Mutating a minibinder against a Bacillota nucleotide pyrophosphohydrolase

Target, a nucleotide pyrophosphohydrolase from Bacillota: MMQAIYDMIQAFRLKKGWDQSDDPNVLAKSISVEAAELLECFLEDEYKLEDVKGELADVLMVALTLAMDLNLDVKELIETKLLEVDRKYADK

Starting binder: QYPRRPRRPVQPGGLTQAELIDRMSRASEIYGDVIANLQRKIDEAERELAASGSEEVARRLAELRYWHRELSEFAAAFKAVLDQDIAELAQ

Computed backbone of the complex, before any changes:
Amino acid sequence: MMQAIYDMIQAFRLKKGWDQSDDPNVLAKSISVEAAELLECFLEDEYKLEDVKGELADVLMVALTLAMDLNLDVKELIETKLLEVDRKYADK
Amino acid sequence: QYPRRPRRPVQPGGLTQAELIDRMSRASEIYGDVIANLQRKIDEAERELAASGSEEVARRLAELRYWHRELSEFAAAFKAVLDQDIAELAQ
């Protein structure tokens, strides 16, 4: 499932010569940058879905890149977090 | 008003430090714009509450103030990181 997404991102990075980006702090800063650009889509009371889709894809791509560079399994990260959140907010 | 830079495609890796700083500078401006927008909505809600006494308006005002505080704190931390990166590049 997720492997196809990882493969697409990695193939693109290899094509561009960006697979040398192994500094996690730079990627973390980049996530914050893309989050700002996503927020910018909502500055006005009305938003355009195509703009939101573009910036959301940017946020996802950088976040997944960070996970890949840290050799993290995104499925496990989310599963573990969901259990933690469910326990903390034990409202069934 | 500060002019916005032309839009650039996301680059997942391969950014030079100067390019990263440039993108972070634009992001810092955006966070400032969002905070200014929240302040404007707060001012409007304060006037509406004074006129109506509505509990719904009061709850909305509390939510706006919460996000204004949270985002202001984040933006300050983000700016501190940006300023440090600028100083390091200048060396």

All structures and effects described here are predicted by a model, and none has been verified by measurement.

Variant 1. The binder mutation F78→M underperforms the starting design in silico. F78, in the binder's second helix, rests against target S32, and with methionine there the model cannot place the binder reliably. A flat, rigid ring may support this contact better than a flexible chain. The starting design remains the running best.

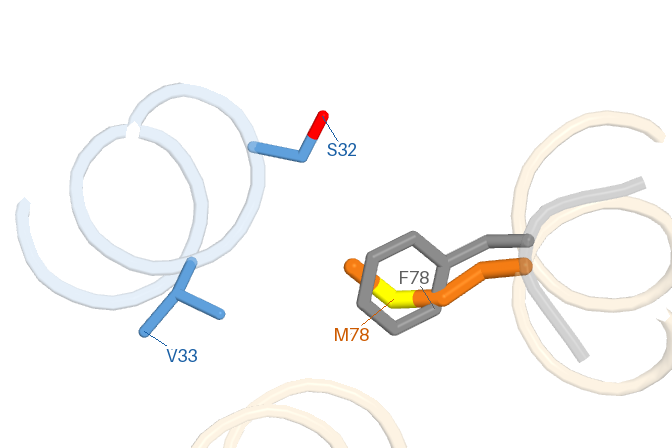
F78→M near target S32 and V33, with the old side chain gray, the new one orange and the target's residues blue. Each close-up shows one of several predicted models, with close polar atoms joined by dashes; some don't hold up in repeat predictions, and the text doesn't count them.

Variant 2. With P12→M, predicted affinity rises. In the binder's N-terminal loop, P12 packs against target R13, W18 and M61 and forms a backbone hydrogen bond to R13. Methionine keeps all of this and also reaches target F12. Its longer nonpolar chain probably fills this largely hydrophobic pocket more fully, outweighing the loss of a salt bridge between binder R23 and target E34. M12 is carried forward in the new running best.

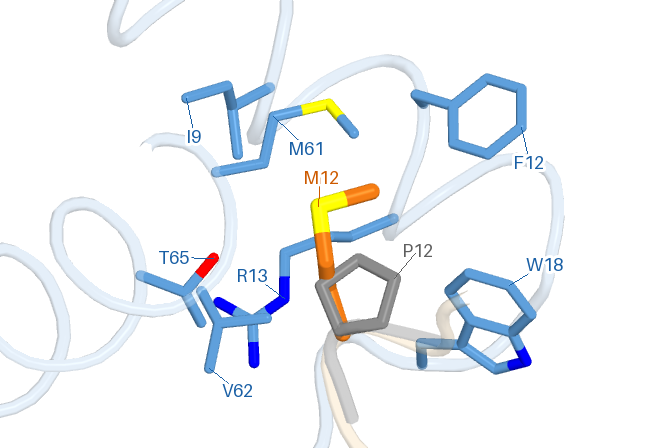
P12→M among target I9, F12, R13, W18, M61, V62 and T65.

Variant 3. Combining V10→H, R26→Q, F74→H and F78→H is expected to reduce affinity. In the loop, H10 hydrogen-bonds to target E37 but gives up valine's packing on target E34. Both histidines in the second helix hydrogen-bond to target S32. In the first helix, however, Q26 loses arginine's salt bridges to target E37 and E40. Other salt bridges rearrange, and binder M12 slips off target F12. The new polar contacts apparently do not repay these losses.

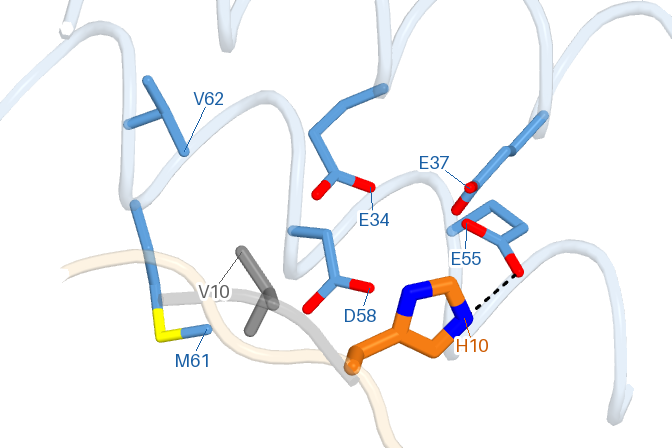
V10→H beside target E34, E37, E55, D58, M61 and V62.

Variant 4. Predicted binding is far weaker with G14→S, L20→Q and A27→H, and no dependable pose emerges. In the running best, the backbone of loop residue G14 hydrogen-bonds to target D22. On the first helix, L20 packs against target V26 and K29, and A27 against target V33. Larger or more polar side chains may fit these close contacts poorly, though their separate effects are unknown.

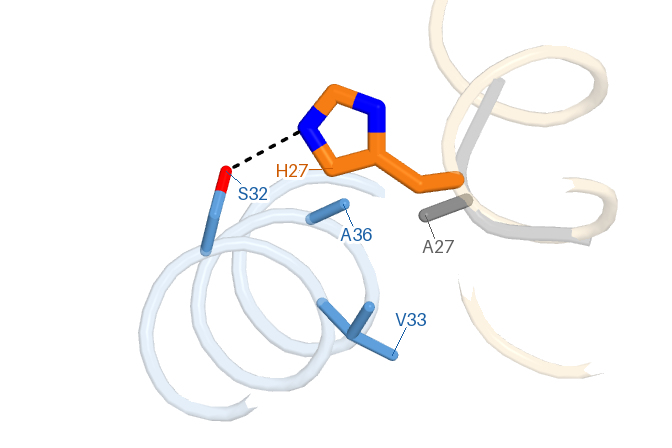
A27→H next to target S32, V33 and A36.

Variant 5. The single mutation R8→G lowers predicted affinity. Loop position 8 only grazes target E37 before and after, and binder N37 even gains a hydrogen bond to the backbone of target L43, so the contacts do not explain the result. Glycine might leave the loop too flexible.

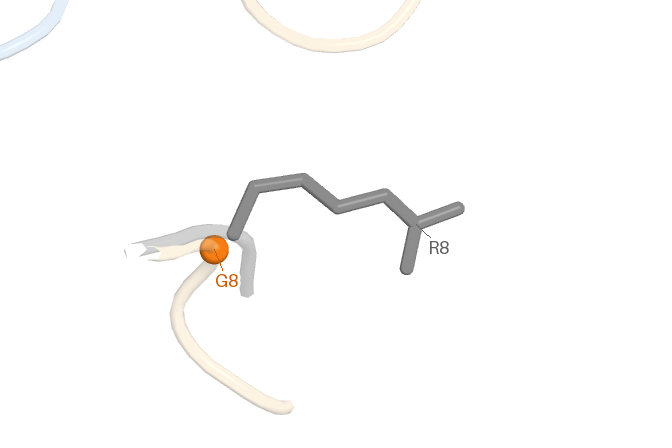
R8→G, with no target residue near enough to be drawn.

Variant 6. Together, L20→E, R26→N and D33→P are predicted to be very damaging. The binding pose becomes uncertain, and there are several plausible causes in the first helix. E20 puts a charge where leucine packed on target V26 and K29, and N26 removes the positive charge that paired with target E37 and E40. Binder D33 hardly meets the target, but proline there could disrupt the helix.

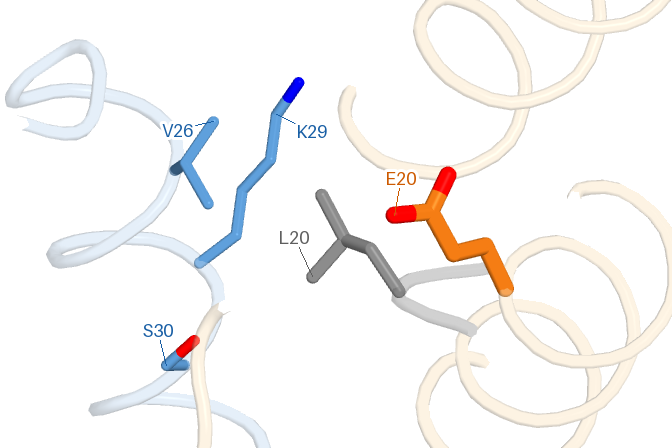
L20→E near target V26, K29 and S30, with the variant laid onto the earlier design's pose.

Variant 7. The set Q11→N, L15→Q, R23→Q and A27→S underperforms badly in silico. In the running best's loop, Q11 lies against target W18 and L15 brushes target S30, while R23 and A27 in the first helix both pack on target V33. The variant has no trustworthy pose. Shorter or more polar side chains may cover these nonpolar surfaces less well.

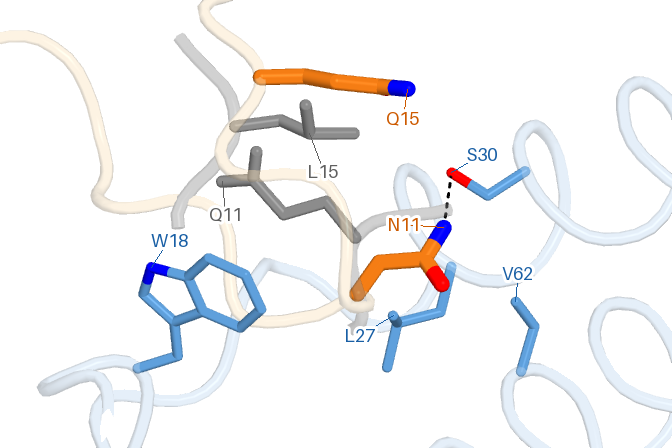
Q11→N and L15→Q with target W18, L27, S30 and V62.

Variant 8. Predicted affinity falls sharply with R7→Y, R23→Y and M24→V, and the model settles on no clear arrangement. In the running best, loop residue R7 forms salt bridges with target E37, E55 and D58, which neutral tyrosine cannot replace. The other mutations alter the first helix where R23 meets target V33 and M24 meets target K29, so lost charge and disturbed packing could both contribute.

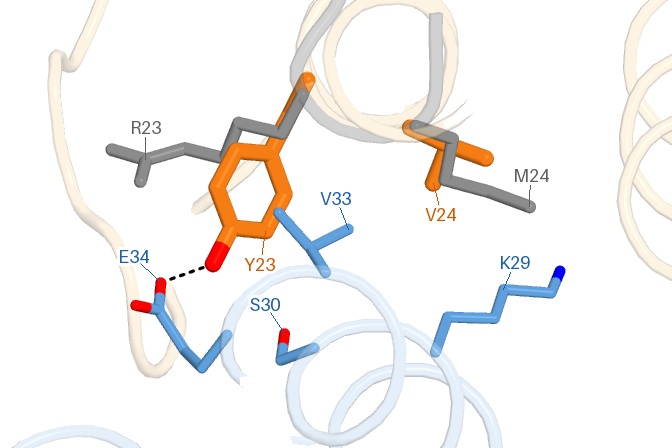
R23→Y and M24→V facing target K29, S30, V33 and E34.

Variant 9. The loop mutations R4→Y, R8→K and V10→S are expected to weaken binding. The pose shifts: Y4 packs on target W18 and hydrogen-bonds to target T65, replacing arginine's salt bridge to target E40. K8 remains peripheral, and S10 loses valine's packing on target E34 and D58. Binder R7 lets go of target E55 and D58, and binder Q11 leaves W18. Although binder R23 gains salt bridges, the loop seems less well anchored.

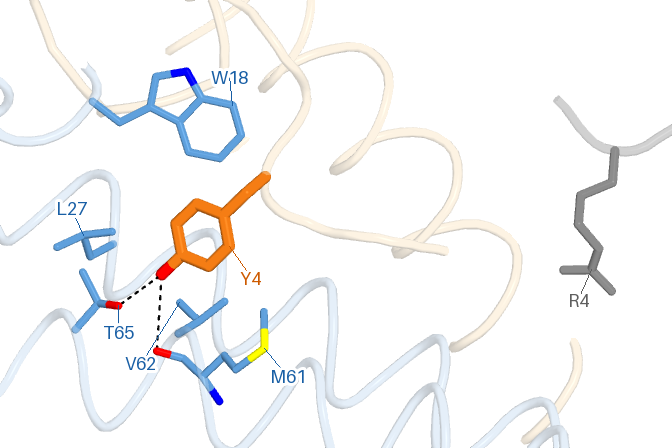
R4→Y with target W18, L27, M61, V62 and T65, the old binder laid onto the new pose.

Variant 10. With G14→M, R23→Y and Y31→N, predicted binding is much weaker. In the running best's first helix, Y31 packs on target A36 and L39 and hydrogen-bonds to the backbone of target S32 and A36. Asparagine is probably too short to do both jobs. However, the variant cannot be placed with confidence, and the mutations at G14 and R23 also affect contacts, with target D22 and V33 respectively.

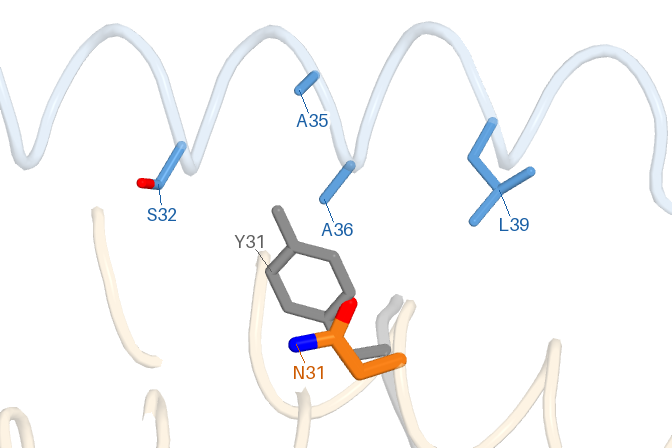
Y31→N beside target S32, A35, A36 and L39.

Variant 11. The combination G14→F, L15→K and D33→Q underperforms the running best in silico. In a shifted pose, F14 skims target V26 and S30 without glycine's backbone hydrogen bond to target D22, and K15 finds no lasting partner. Q33 gains packing on target L43, but binder R4 and V10 lose their hold on the target's acidic residues. The loop may need the compactness of glycine at position 14.

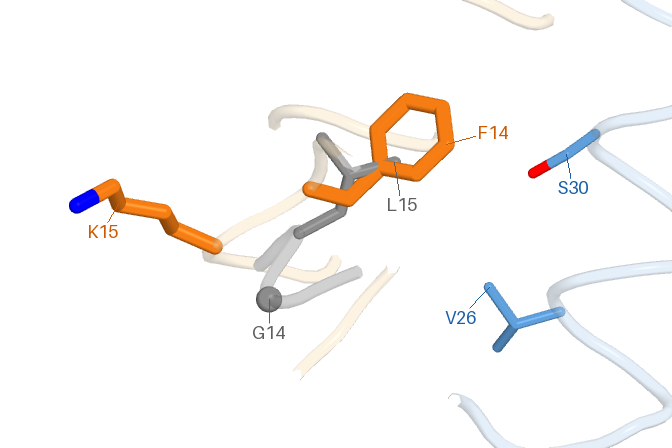
G14→F and L15→K near target V26 and S30, the old binder laid onto the new pose.

Variant 12. In the first helix, E29→L, I30→R, V34→G and N37→Y are together expected to enhance affinity. R30 keeps isoleucine's packing on target A36, E37 and E40 and adds salt bridges to both glutamates, so its long chain and charged tip seem well suited here. G34 largely withdraws from target L43, while Y37 packs on that leucine, which asparagine only brushed. L29 makes no stable contact. Binder R7 trades its salt bridge with target D58 for one with target E40, and binder D33 now lies near that like-charged glutamate. No mutation can be credited alone, and all four enter the running best.

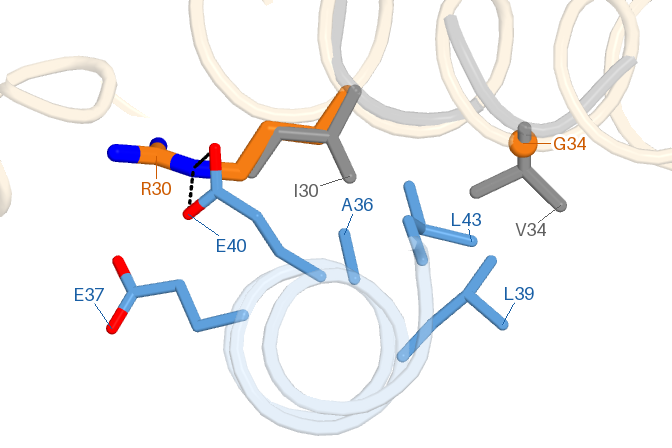
I30→R and V34→G with target A36, E37, L39, E40 and L43.

Variant 13. The mutations P3→V, R8→H and G32→N outperform the running best in silico. None makes a substantial contact: in the loop, V3 grazes target E40 and H8 grazes target E37, while N32 in the first helix has no steady partner. The benefit may be indirect, since binder Y2 now hydrogen-bonds to target E40 and packs on it and on target L43. This comes despite lost salt bridges from binder R7 to target E40 and from binder R30 to target E37. All three mutations are kept.

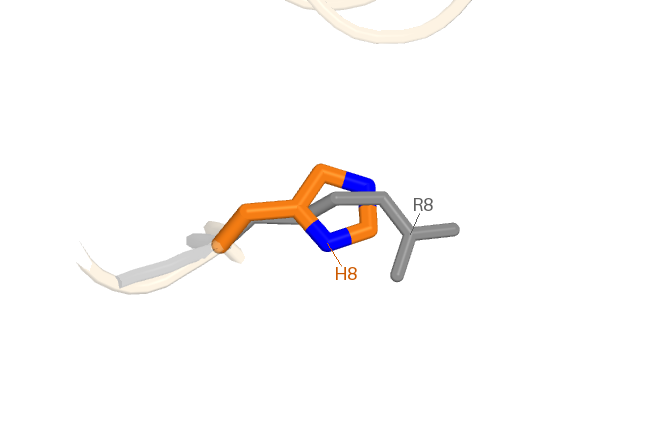
R8→H, with no target residue within drawing distance.

Variant 14. Introducing R5→H, Q11→F, R23→Y and Y37→P is predicted to be highly damaging, and leaves the pose unresolved. In the running best, the backbone of R5 hydrogen-bonds to target E40, while Q11, R23 and Y37 pack on target W18, V33 and L43 respectively. Proline removes the ring that covered L43 and may bend the first helix. R23→Y again accompanies a large predicted loss, though it is never tested alone.

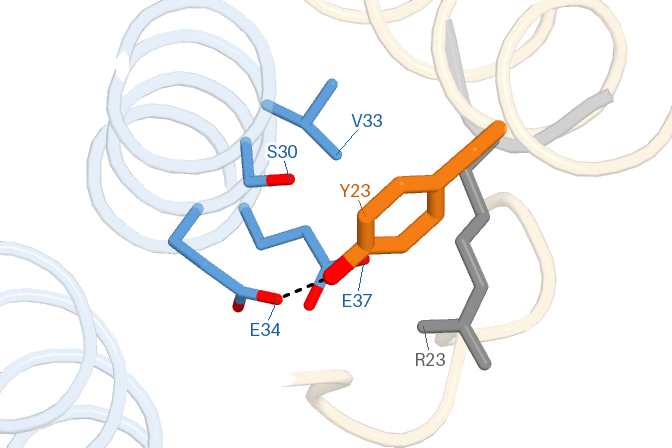
R23→Y near target S30, V33, E34 and E37.

Variant 15. Predicted affinity drops steeply with R5→H, R7→L, L20→I and D33→E. H5 loses the backbone hydrogen bond to target E40. L7 still packs on target E37 but cannot form the salt bridge to target E55. I20 retains target K29 and loses target V26, suggesting that shape matters here as well as hydrophobicity. E33 is no longer close to target E40, and binder R30 regains its bridge to target E37, but these apparently do not compensate.

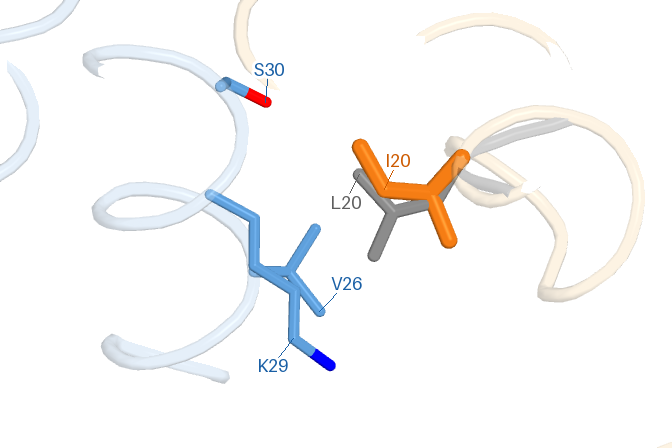
L20→I beside target V26, K29 and S30.

Variant 16. Y2→H, V10→K and D85→Y give far weaker predicted binding. K10 keeps valine's packing and forms salt bridges with target E34, E37 and D58. Yet H2 loses tyrosine's contacts with target E40 and L43, and binder R4 loses its bridges to target E40 and E55. In the second helix, Y85 exchanges a salt bridge to target K29 for a hydrogen bond and packing. New charge pairs may be worth little when existing anchors come loose.

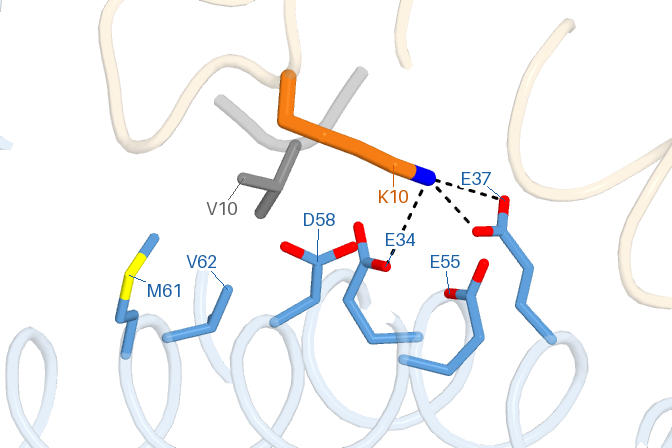
V10→K among target E34, E37, E55, D58, M61 and V62.

Variant 17. On its own, Q11→E is expected to reduce affinity. Both side chains pack on target W18, so the contacts offer no explanation. A negative charge may be unwelcome in a loop that lies along such an acidic surface.

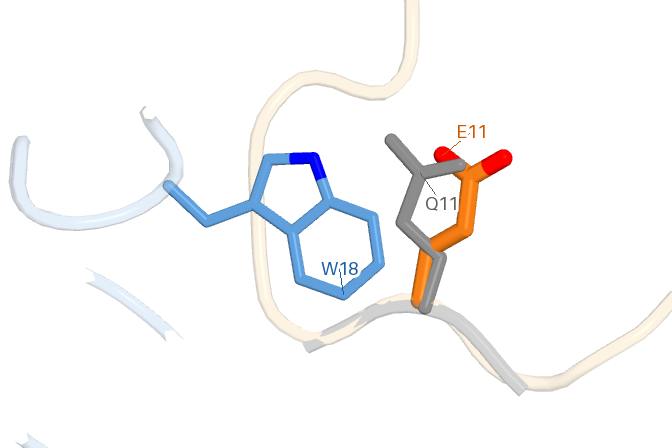
Q11→E against target W18.

Variant 18. With L15→A, R40→S and F78→W, predicted affinity falls. A15 in the loop and S40 in the first helix give up only faint contacts, with target S30 and L43 respectively. W78 extends phenylalanine's packing on target S32 to target K29 and V33. The contacts do not clearly account for the decline; the mutations may affect the binder's own fold.

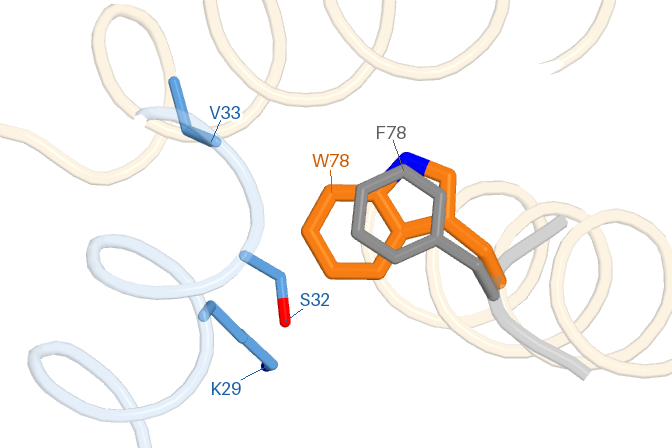
F78→W with target K29, S32 and V33.

The best design overall is variant 13, which carries P3→V, R8→H, P12→M, E29→L, I30→R, G32→N, V34→G and N37→Y. It far outperforms the starting design in silico, and its interface is modelled with confidence.

Final binder: QYVRRPRHPVQMGGLTQAELIDRMSRASLRYNDGIAYLQRKIDEAERELAASGSEEVARRLAELRYWHRELSEFAAAFKAVLDQDIAELAQ

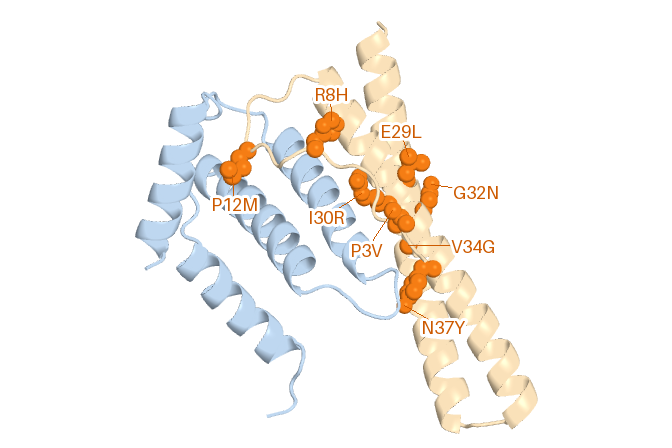
The whole final complex, with the target pale blue, the binder pale orange and the side chains that differ from the start as orange spheres.

For this target, the predictions favor a long nonpolar side chain at binder position 12, in the pocket formed by target F12, R13, W18 and M61. This is the only gain traced to a single mutation. Around it, they favor a small hydrophobic V10, a neutral Q11 against target W18, and glycine at 14, whose backbone meets target D22. The acidic stretch of target E37, E40, D51 and E55 is best matched by arginines at binder positions 4, 7 and 30.

Along the helices, the favored design keeps L20 and M24 against target K29, and R23 and a small A27 against target V33. Aromatic residues carry much of the rest: Y31 on target A36 and L39, Y2 and Y37 on target L43, and F78 on target S32. Binder K41 and D85 add charge pairs with target D45 and K29.

Taken singly, methionine at 78, glycine at 8 and glutamate at 11 are each predicted to be damaging. With less certainty, because the mutations come in groups, the predictions also disfavor replacing R7, V10, G14, L20, R23 or A27, putting proline in the first helix, and gaining new contacts at the expense of the loop's existing ones.